# Antibody Fv substitutions against a bacterial cytoplasmic protein

Target, a bacterial cytoplasmic protein: MINHFEEAHRFSRFNRKSLESDSTCGCFYCIEIYHPEKIDDWADEDENTAICPYCGIDSVIGESSGYPITKEFLKSMHEVWF

Starting Fv, each chain numbered sequentially: VH: EVQLVQSGAEVKKPGESLRISCKGSGYTFTTYDIEWVRQMPGKGLEWMGDIIPFDGYTTYSPSFQGHVTISADKSISTAYLQWSSLKASDTAMYYCARKKVYAQRTMDYWGQGTLVTVSS VL: DIVMTQTPLSLPVTPGEPASISCKSSQSLKPKRSDNSFLTWYLQKPGQSPQLLIYWASNRASGVPDRFSGSGSGTDFTLKISRVEAEDVGVYYCQNSRRFPYTFGQGTKLEIK

Predicted structure:
Amino acid sequence: MINHFEEAHRFSRFNRKSLESDSTCGCFYCIEIYHPEKIDDWADEDENTAICPYCGIDSVIGESSGYPITKEFLKSMHEVWF
Amino acid sequence: EVQLVQSGAEVKKPGESLRISCKGSGYTFTTYDIEWVRQMPGKGLEWMGDIIPFDGYTTYSPSFQGHVTISADKSISTAYLQWSSLKASDTAMYYCARKKVYAQRTMDYWGQGTLVTVSS
Amino acid sequence: DIVMTQTPLSLPVTPGEPASISCKSSQSLKPKRSDNSFLTWYLQKPGQSPQLLIYWASNRASGVPDRFSGSGSGTDFTLKISRVEAEDVGVYYCQNSRRFPYTFGQGTKLEIK
Repeated sequence: MINHFEEAHRFSRFNRKSLESDSTCGCFYCIEIYHPEKIDDWADEDENTAICPYCGIDSVIGESSGYPITKEFLKSMHEVWF
Repeated sequence: EVQLVQSGAEVKKPGESLRISCKGSGYTFTTYDIEWVRQMPGKGLEWMGDIIPFDGYTTYSPSFQGHVTISADKSISTAYLQWSSLKASDTAMYYCARKKVYAQRTMDYWGQGTLVTVSS
Repeated sequence: DIVMTQTPLSLPVTPGEPASISCKSSQSLKPKRSDNSFLTWYLQKPGQSPQLLIYWASNRASGVPDRFSGSGSGTDFTLKISRVEAEDVGVYYCQNSRRFPYTFGQGTKLEIK
């Protein structure tokens, strides 16, 4: 059985390119949902992994992941990863 | 109780291969990173890289990229640090540590260390 | 890479006296819109593995005595021990916990004089 809340985390890394084409993303630490244009900080040396602008954690996923960017989904991810 | 238990000390010659291990217990192994830290004799701590055991995603410090391989077998809650060809300069203490994948990025539990001695 | 610079590198102290260790980073460890600075302190006692002391600049890890305190934000950080005890000897390291690679400072060796 696939746990979508575990698997979705794969979309939180090296996501700069995919986020640039998204209109919605969210952080599964602080549960903020926003437009990716708000992202102004990146975690790795190549600046390819988003850092949440509100909490500073690299736990951001965008709609291009194929997962719903909703508070309910992000809260469920929070319970798995935090 | 959370524990990280590392394999025993190794004495090797330059050019030999080596794999050392770090076994985690007392927590959900797959959702914490395993970090590797080098400490050369009489020197400070150096971050080498990490792995997320859930999916095998691995990150290396540029200083160690291409020199070591980090891997994990989540079915036995074990991470590995591996050299295909050791150098005398690889002589050091090697620690593994657990780190939360996302939050504070702090190494809250550490293994006991594995001393690797490489001499000709 | 973010360079972490600790001062002093050697810190002899008299038991019961305060101690202070500085850590400076070459880049900010504070995300633009967050209150948290991603600076971590570890202690390595003689012959032991490192142990976590302080996370996010000022939060004590579980089991760490309250004589240890961390402060600072952005690029300048301080670890203070209000009253040094014999068990506090060892090497103190700060670490960049914000940006890959997660570099350490050089270490500050605390000794009883």

Every structure and binding effect described here is predicted by computation rather than measured.

## Trial 1

Heavy-chain V101P/Y102H, in CDR-H3, is predicted to boost binding. Valine touched only target W81, while proline also reaches H9 and R13. Histidine packs against target H9, F28 and W81 but gives up tyrosine's hydrogen bonds to H9 and S12. The pose also shifts, bringing heavy-chain T28 and T31 onto target E6, so neither substitution can be credited alone. This becomes the template.

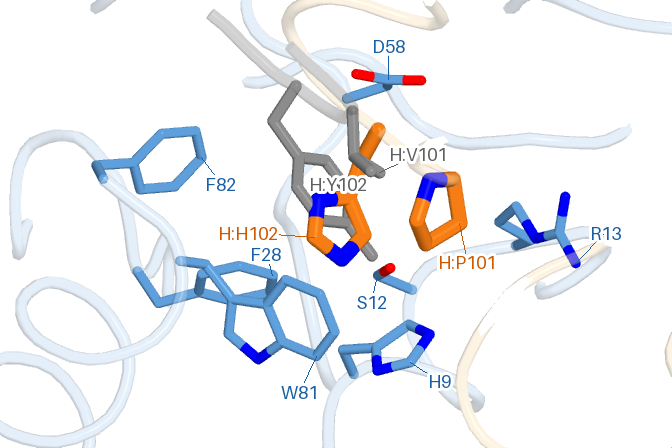
Heavy-chain V101P/Y102H near target H9, F28 and W81, with old side chains gray, new ones orange and target residues blue. The close-ups each come from a single predicted structure, whose polar contacts are dashed; the discussion ignores those that don't recur across predictions.

## Trial 2

With light-chain R33Y, in CDR-L1, predicted binding is weaker. Both residues pack against target P53, but arginine's salt bridge to D40 becomes a neutral hydrogen bond. That acidic residue probably prefers a positive partner. The template stays.

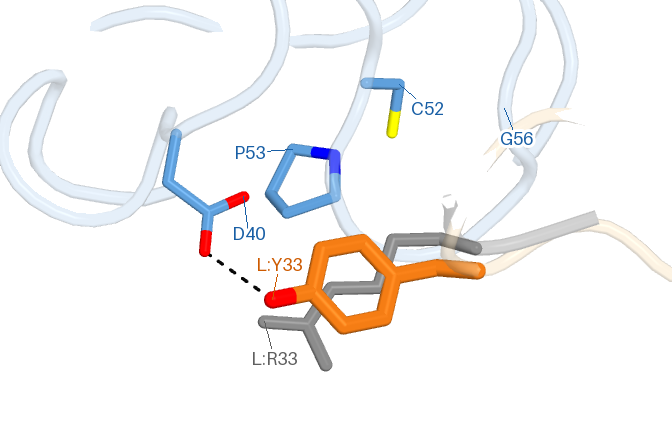
Light-chain R33Y beside target D40 and P53.

## Trial 3

Heavy-chain Q104S with light-chain F38H/W56G leaves predicted binding about the same, so the template is kept. Heavy-chain position 104 has no stable contact either way. Light-chain H38 adds a hydrogen bond to the target G56 backbone, while removing the CDR-L2 tryptophan sacrifices packing on target Y29 and I57. Gain and loss may cancel.

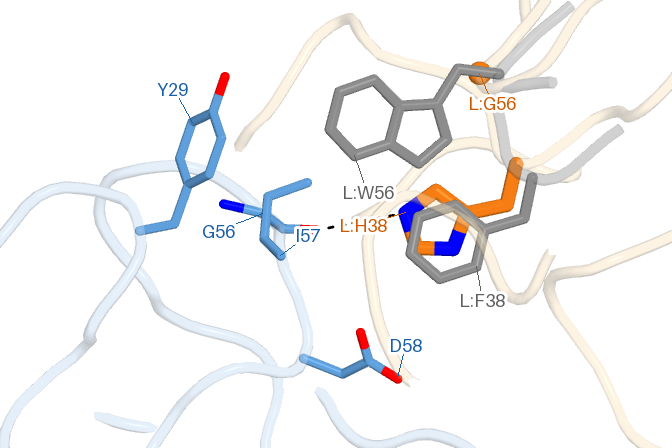
Light-chain F38H/W56G near target Y29, G56 and I57.

## Trial 4

Heavy-chain F54V/K99R with light-chain F100A is predicted to diminish binding. The smaller side chains largely lose the phenylalanines' packing, on target R10 and E45 respectively. Heavy-chain R99 also brings positive charge near target R13, which may repel it. None is kept.

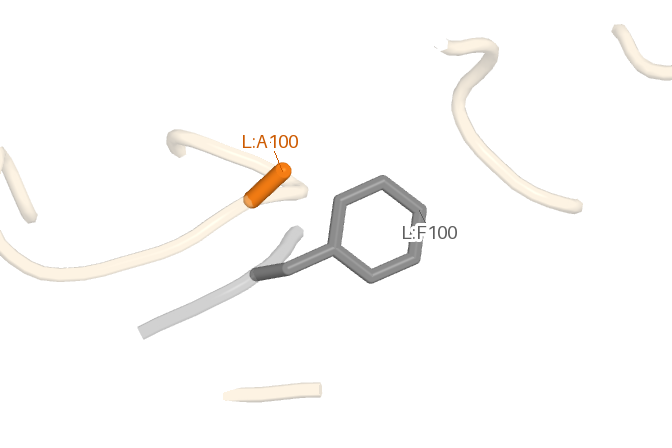
Light-chain F100A, with the old binder laid onto the new pose and no target residue close enough to draw.

## Trial 5

Predicted binding is weaker for heavy-chain T59N with light-chain P31W/N36Y. The new CDR-L1 aromatics add contacts, tryptophan with target I51 and tyrosine with Y29, while heavy-chain position 59 remains marginal. However, heavy-chain P101 leaves target H9 and R13, and heavy-chain R105 loses its salt bridge to target D44. Added bulk may unsettle CDR-H3. The template stands.

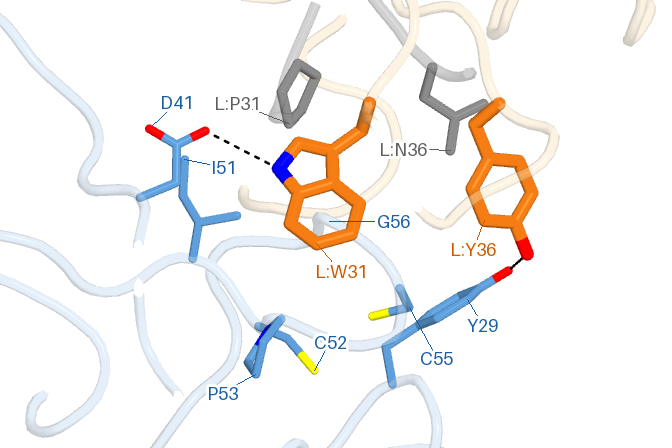
Light-chain P31W/N36Y near target Y29, I51 and G56.

## Trial 6

Heavy-chain F54P, in CDR-H2, makes little difference to predicted binding and is not adopted. Proline only grazes target R10, where phenylalanine packed, suggesting that this ring contributes little.

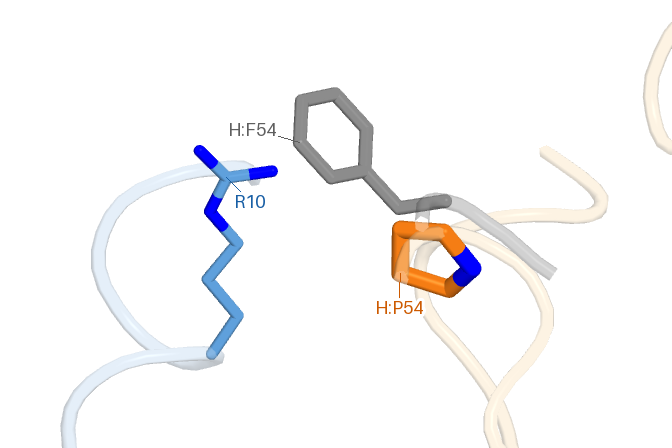
Heavy-chain F54P beside target R10.

## Trial 7

Heavy-chain Y57F, in CDR-H2, gives stronger predicted binding and becomes the template. Both rings pack against target F14. Dropping the hydroxyl may suit that nonpolar neighbor, although the contacts themselves do not explain the gain.

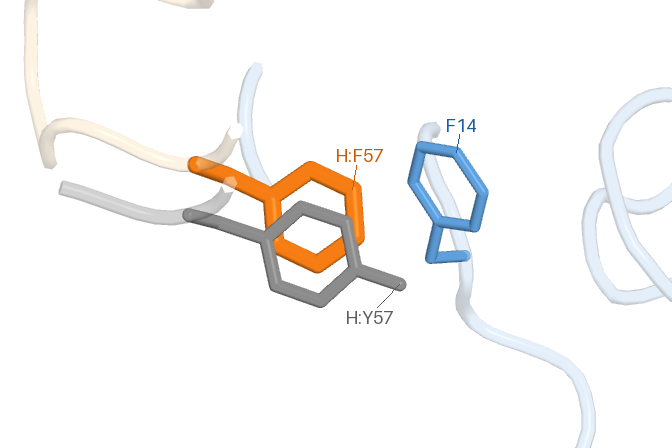
Heavy-chain Y57F beside target F14.

## Trial 8

Heavy-chain H102Y with light-chain Y102D is predicted to diminish binding. The restored CDR-H3 tyrosine adds contacts with target S12 and S59 but lacks histidine's hydrogen bond to the D58 backbone. In CDR-L3, aspartate loses tyrosine's hydrogen bond to target D44 and may be unwelcome near that acidic loop. Either could be responsible, and both are dropped.

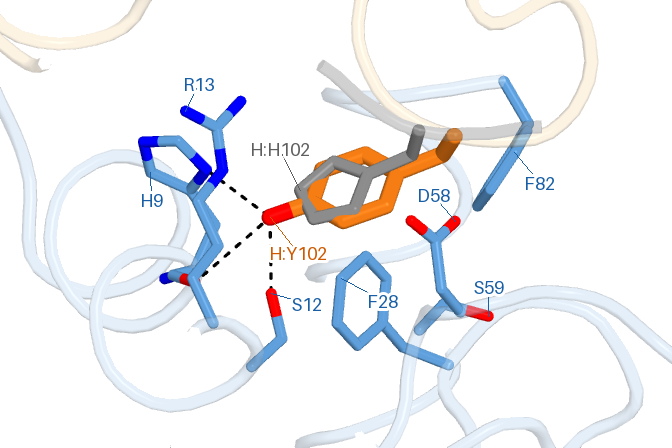
Heavy-chain H102Y among target H9, S12, F28, D58 and F82.

## Trial 9

For heavy-chain F54V with light-chain R33Y/S97T, predicted binding is much weaker. Valine loses packing on target E7 and R10, and tyrosine again forfeits the salt bridge to target D40. Light-chain position 97 makes no stable contact either way. Trial 2 makes R33Y the likeliest cause. The template is unchanged.

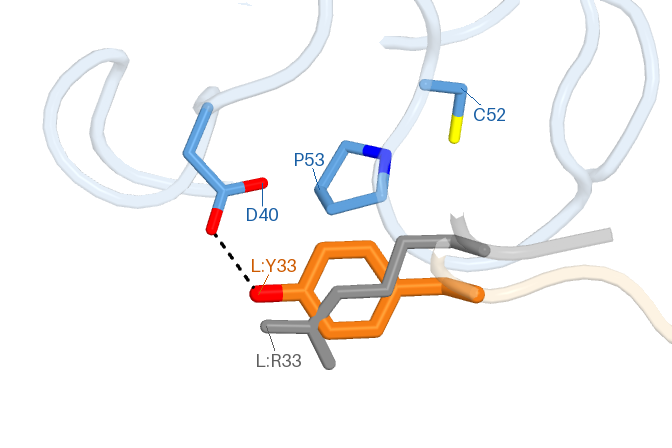
Light-chain R33Y near target D40, C52 and P53.

## Trial 10

Light-chain R33Y alone, now on the template carrying heavy-chain F57, is predicted to diminish binding sharply and is discarded. Arginine paired with target D40 and packed on P53. The variant has no reliable pose, so its contacts are unknown, but the outcome again suggests that this charge pair matters.

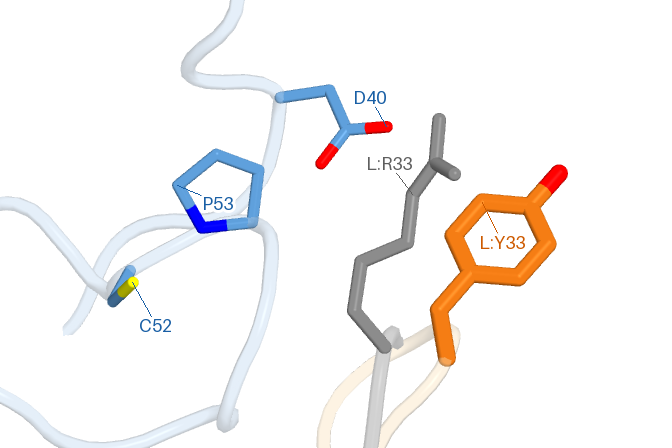
Light-chain R33Y laid onto the earlier design's pose, near target D40 and P53.

## Trial 11

Heavy-chain D33W, in CDR-H1, makes predicted binding much weaker. Aspartate formed a salt bridge with target R13, whereas tryptophan finds no lasting contact. Heavy-chain D55 picks up salt bridges to target R10 and R13, apparently without compensating. The template keeps its aspartate.

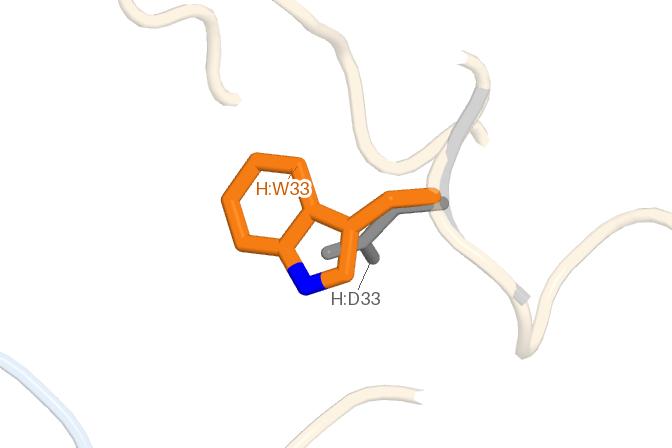
Heavy-chain D33W, with the old binder laid onto the new pose and no target residue near enough to draw.

## Trial 12

Predicted binding is weaker with light-chain W56Y/R98F, so neither is retained. Tyrosine only brushes target I57, where tryptophan packed. In CDR-L3, phenylalanine reaches target I51 but surrenders arginine's salt bridge to D41 and hydrogen bond to the W42 backbone. Since trial 3 tolerated losing the tryptophan, the arginine is probably the costlier loss.

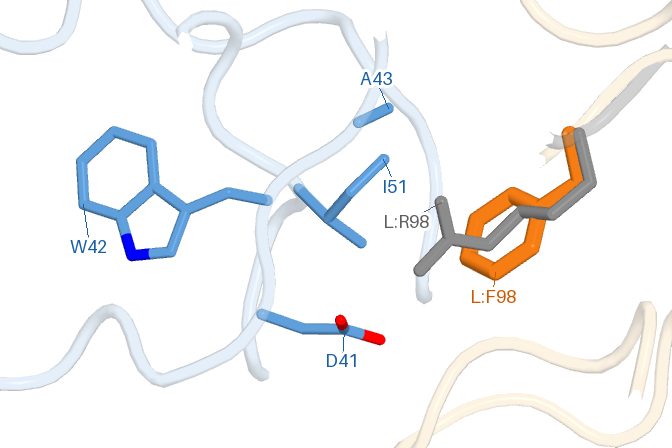
Light-chain R98F near target D41, W42 and I51.

## Trial 13

Heavy-chain F54V with light-chain F38W/R99D is predicted to boost binding. Valine packs on target E6 and E7 instead of E7 and R10. Tryptophan reaches target I51 and D58, where phenylalanine merely skimmed G56. Aspartate trades arginine's salt bridge with target E47 for hydrogen bonds to the D44 and E45 backbone, which may explain how an acid fits this acidic loop. Heavy-chain D50 also gains a salt bridge to target R13. Individual contributions are unresolved, and all three enter the template.

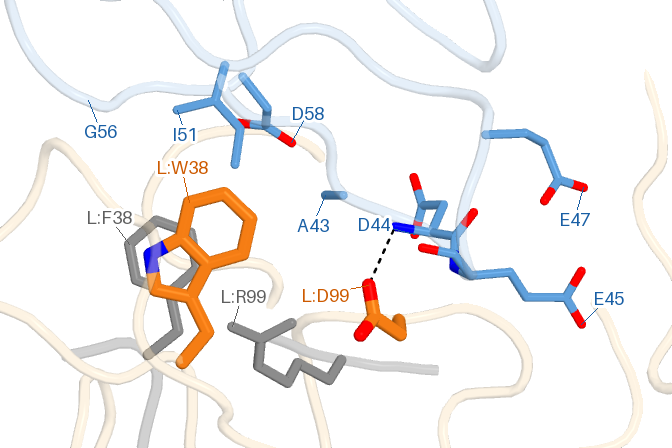
Light-chain F38W/R99D near target D44, E45, E47, I51 and D58.

## Trial 14

Heavy-chain T59W, in CDR-H2, leaves predicted binding essentially unchanged. Tryptophan adds target R13 to threonine's contact with F14, but heavy-chain F57 loses its own packing there. The rings may compete for one surface. The template stays.

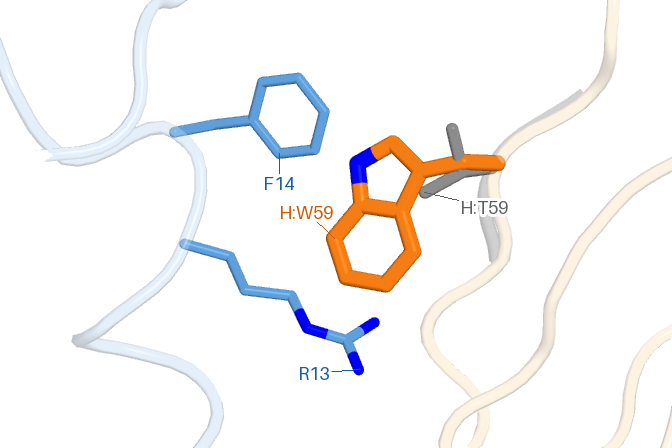
Heavy-chain T59W beside target R13 and F14.

## Trial 15

Heavy-chain D33K/D50Y/R105K yields weaker predicted binding. Both aspartates paired with target R13, and neither replacement holds a stable contact. In CDR-H3, lysine keeps the salt bridge to target D58 but not D44, which arginine's broader charged group also reached. These lost charge pairs plausibly explain the decline. None is carried forward.

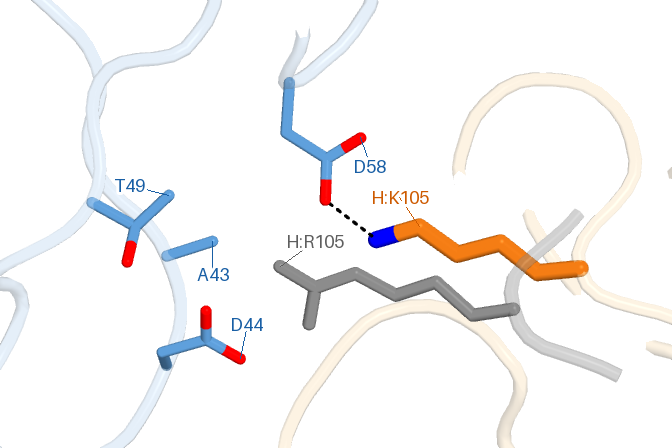
Heavy-chain R105K near target D44 and D58.

## Trial 16

With heavy-chain T28R and light-chain Y102I, predicted binding is stronger. In CDR-H1, threonine hardly reached target E6, while arginine packs against it and forms a salt bridge. Isoleucine gives up tyrosine's contacts with target D44. The new charge pair is the likelier benefit, though it is not tested alone. Both join the template.

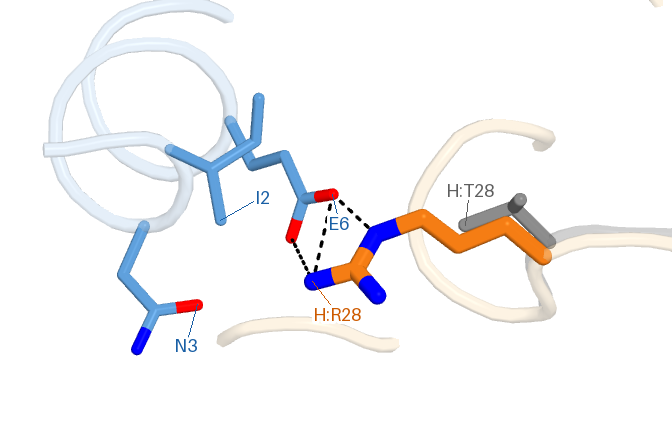
Heavy-chain T28R near target I2, N3 and E6.

## What the target wants from a binder

The best design, from trial 16, carries heavy-chain T28R/F54V/Y57F/V101P/Y102H and light-chain F38W/R99D/Y102I. Its predicted binding is much stronger than that of the starting Fv, and its interface is modeled with confidence.

Final sequence: VH: EVQLVQSGAEVKKPGESLRISCKGSGYRFTTYDIEWVRQMPGKGLEWMGDIIPVDGFTTYSPSFQGHVTISADKSISTAYLQWSSLKASDTAMYYCARKKPHAQRTMDYWGQGTLVTVSS VL: DIVMTQTPLSLPVTPGEPASISCKSSQSLKPKRSDNSWLTWYLQKPGQSPQLLIYWASNRASGVPDRFSGSGSGTDFTLKISRVEAEDVGVYYCQNSRDFPITFGQGTKLEIK

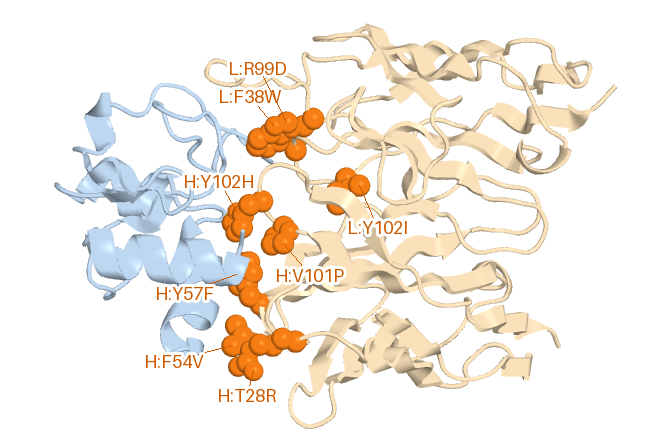
The final complex, target pale blue and binder pale orange, with side chains that differ from the start as orange spheres.

The predictions favor matching the target's charges. Its R13 wants acids at heavy-chain 33 and 50, and its D40 wants arginine at light-chain 33. Single substitutions support position 33 on both chains. Grouped substitutions also point to arginine at light-chain 98 for target D41, at heavy-chain 105 for target D44 and D58, and at heavy-chain 28 for target E6.

For packing, the predictions favor phenylalanine at heavy-chain 57 against target F14, and the heavy-chain P101/H102 pair against target H9, F28, W81 and F82. Light-chain W38 against target D58 and light-chain D99 against the target D44 backbone belong to a favored combination. Heavy-chain 54 tolerates smaller side chains.

Avoid exchanging the salt bridges to target R13, D40 or D41 for aromatic rings, and avoid bulk that gains contacts at the expense of existing ones.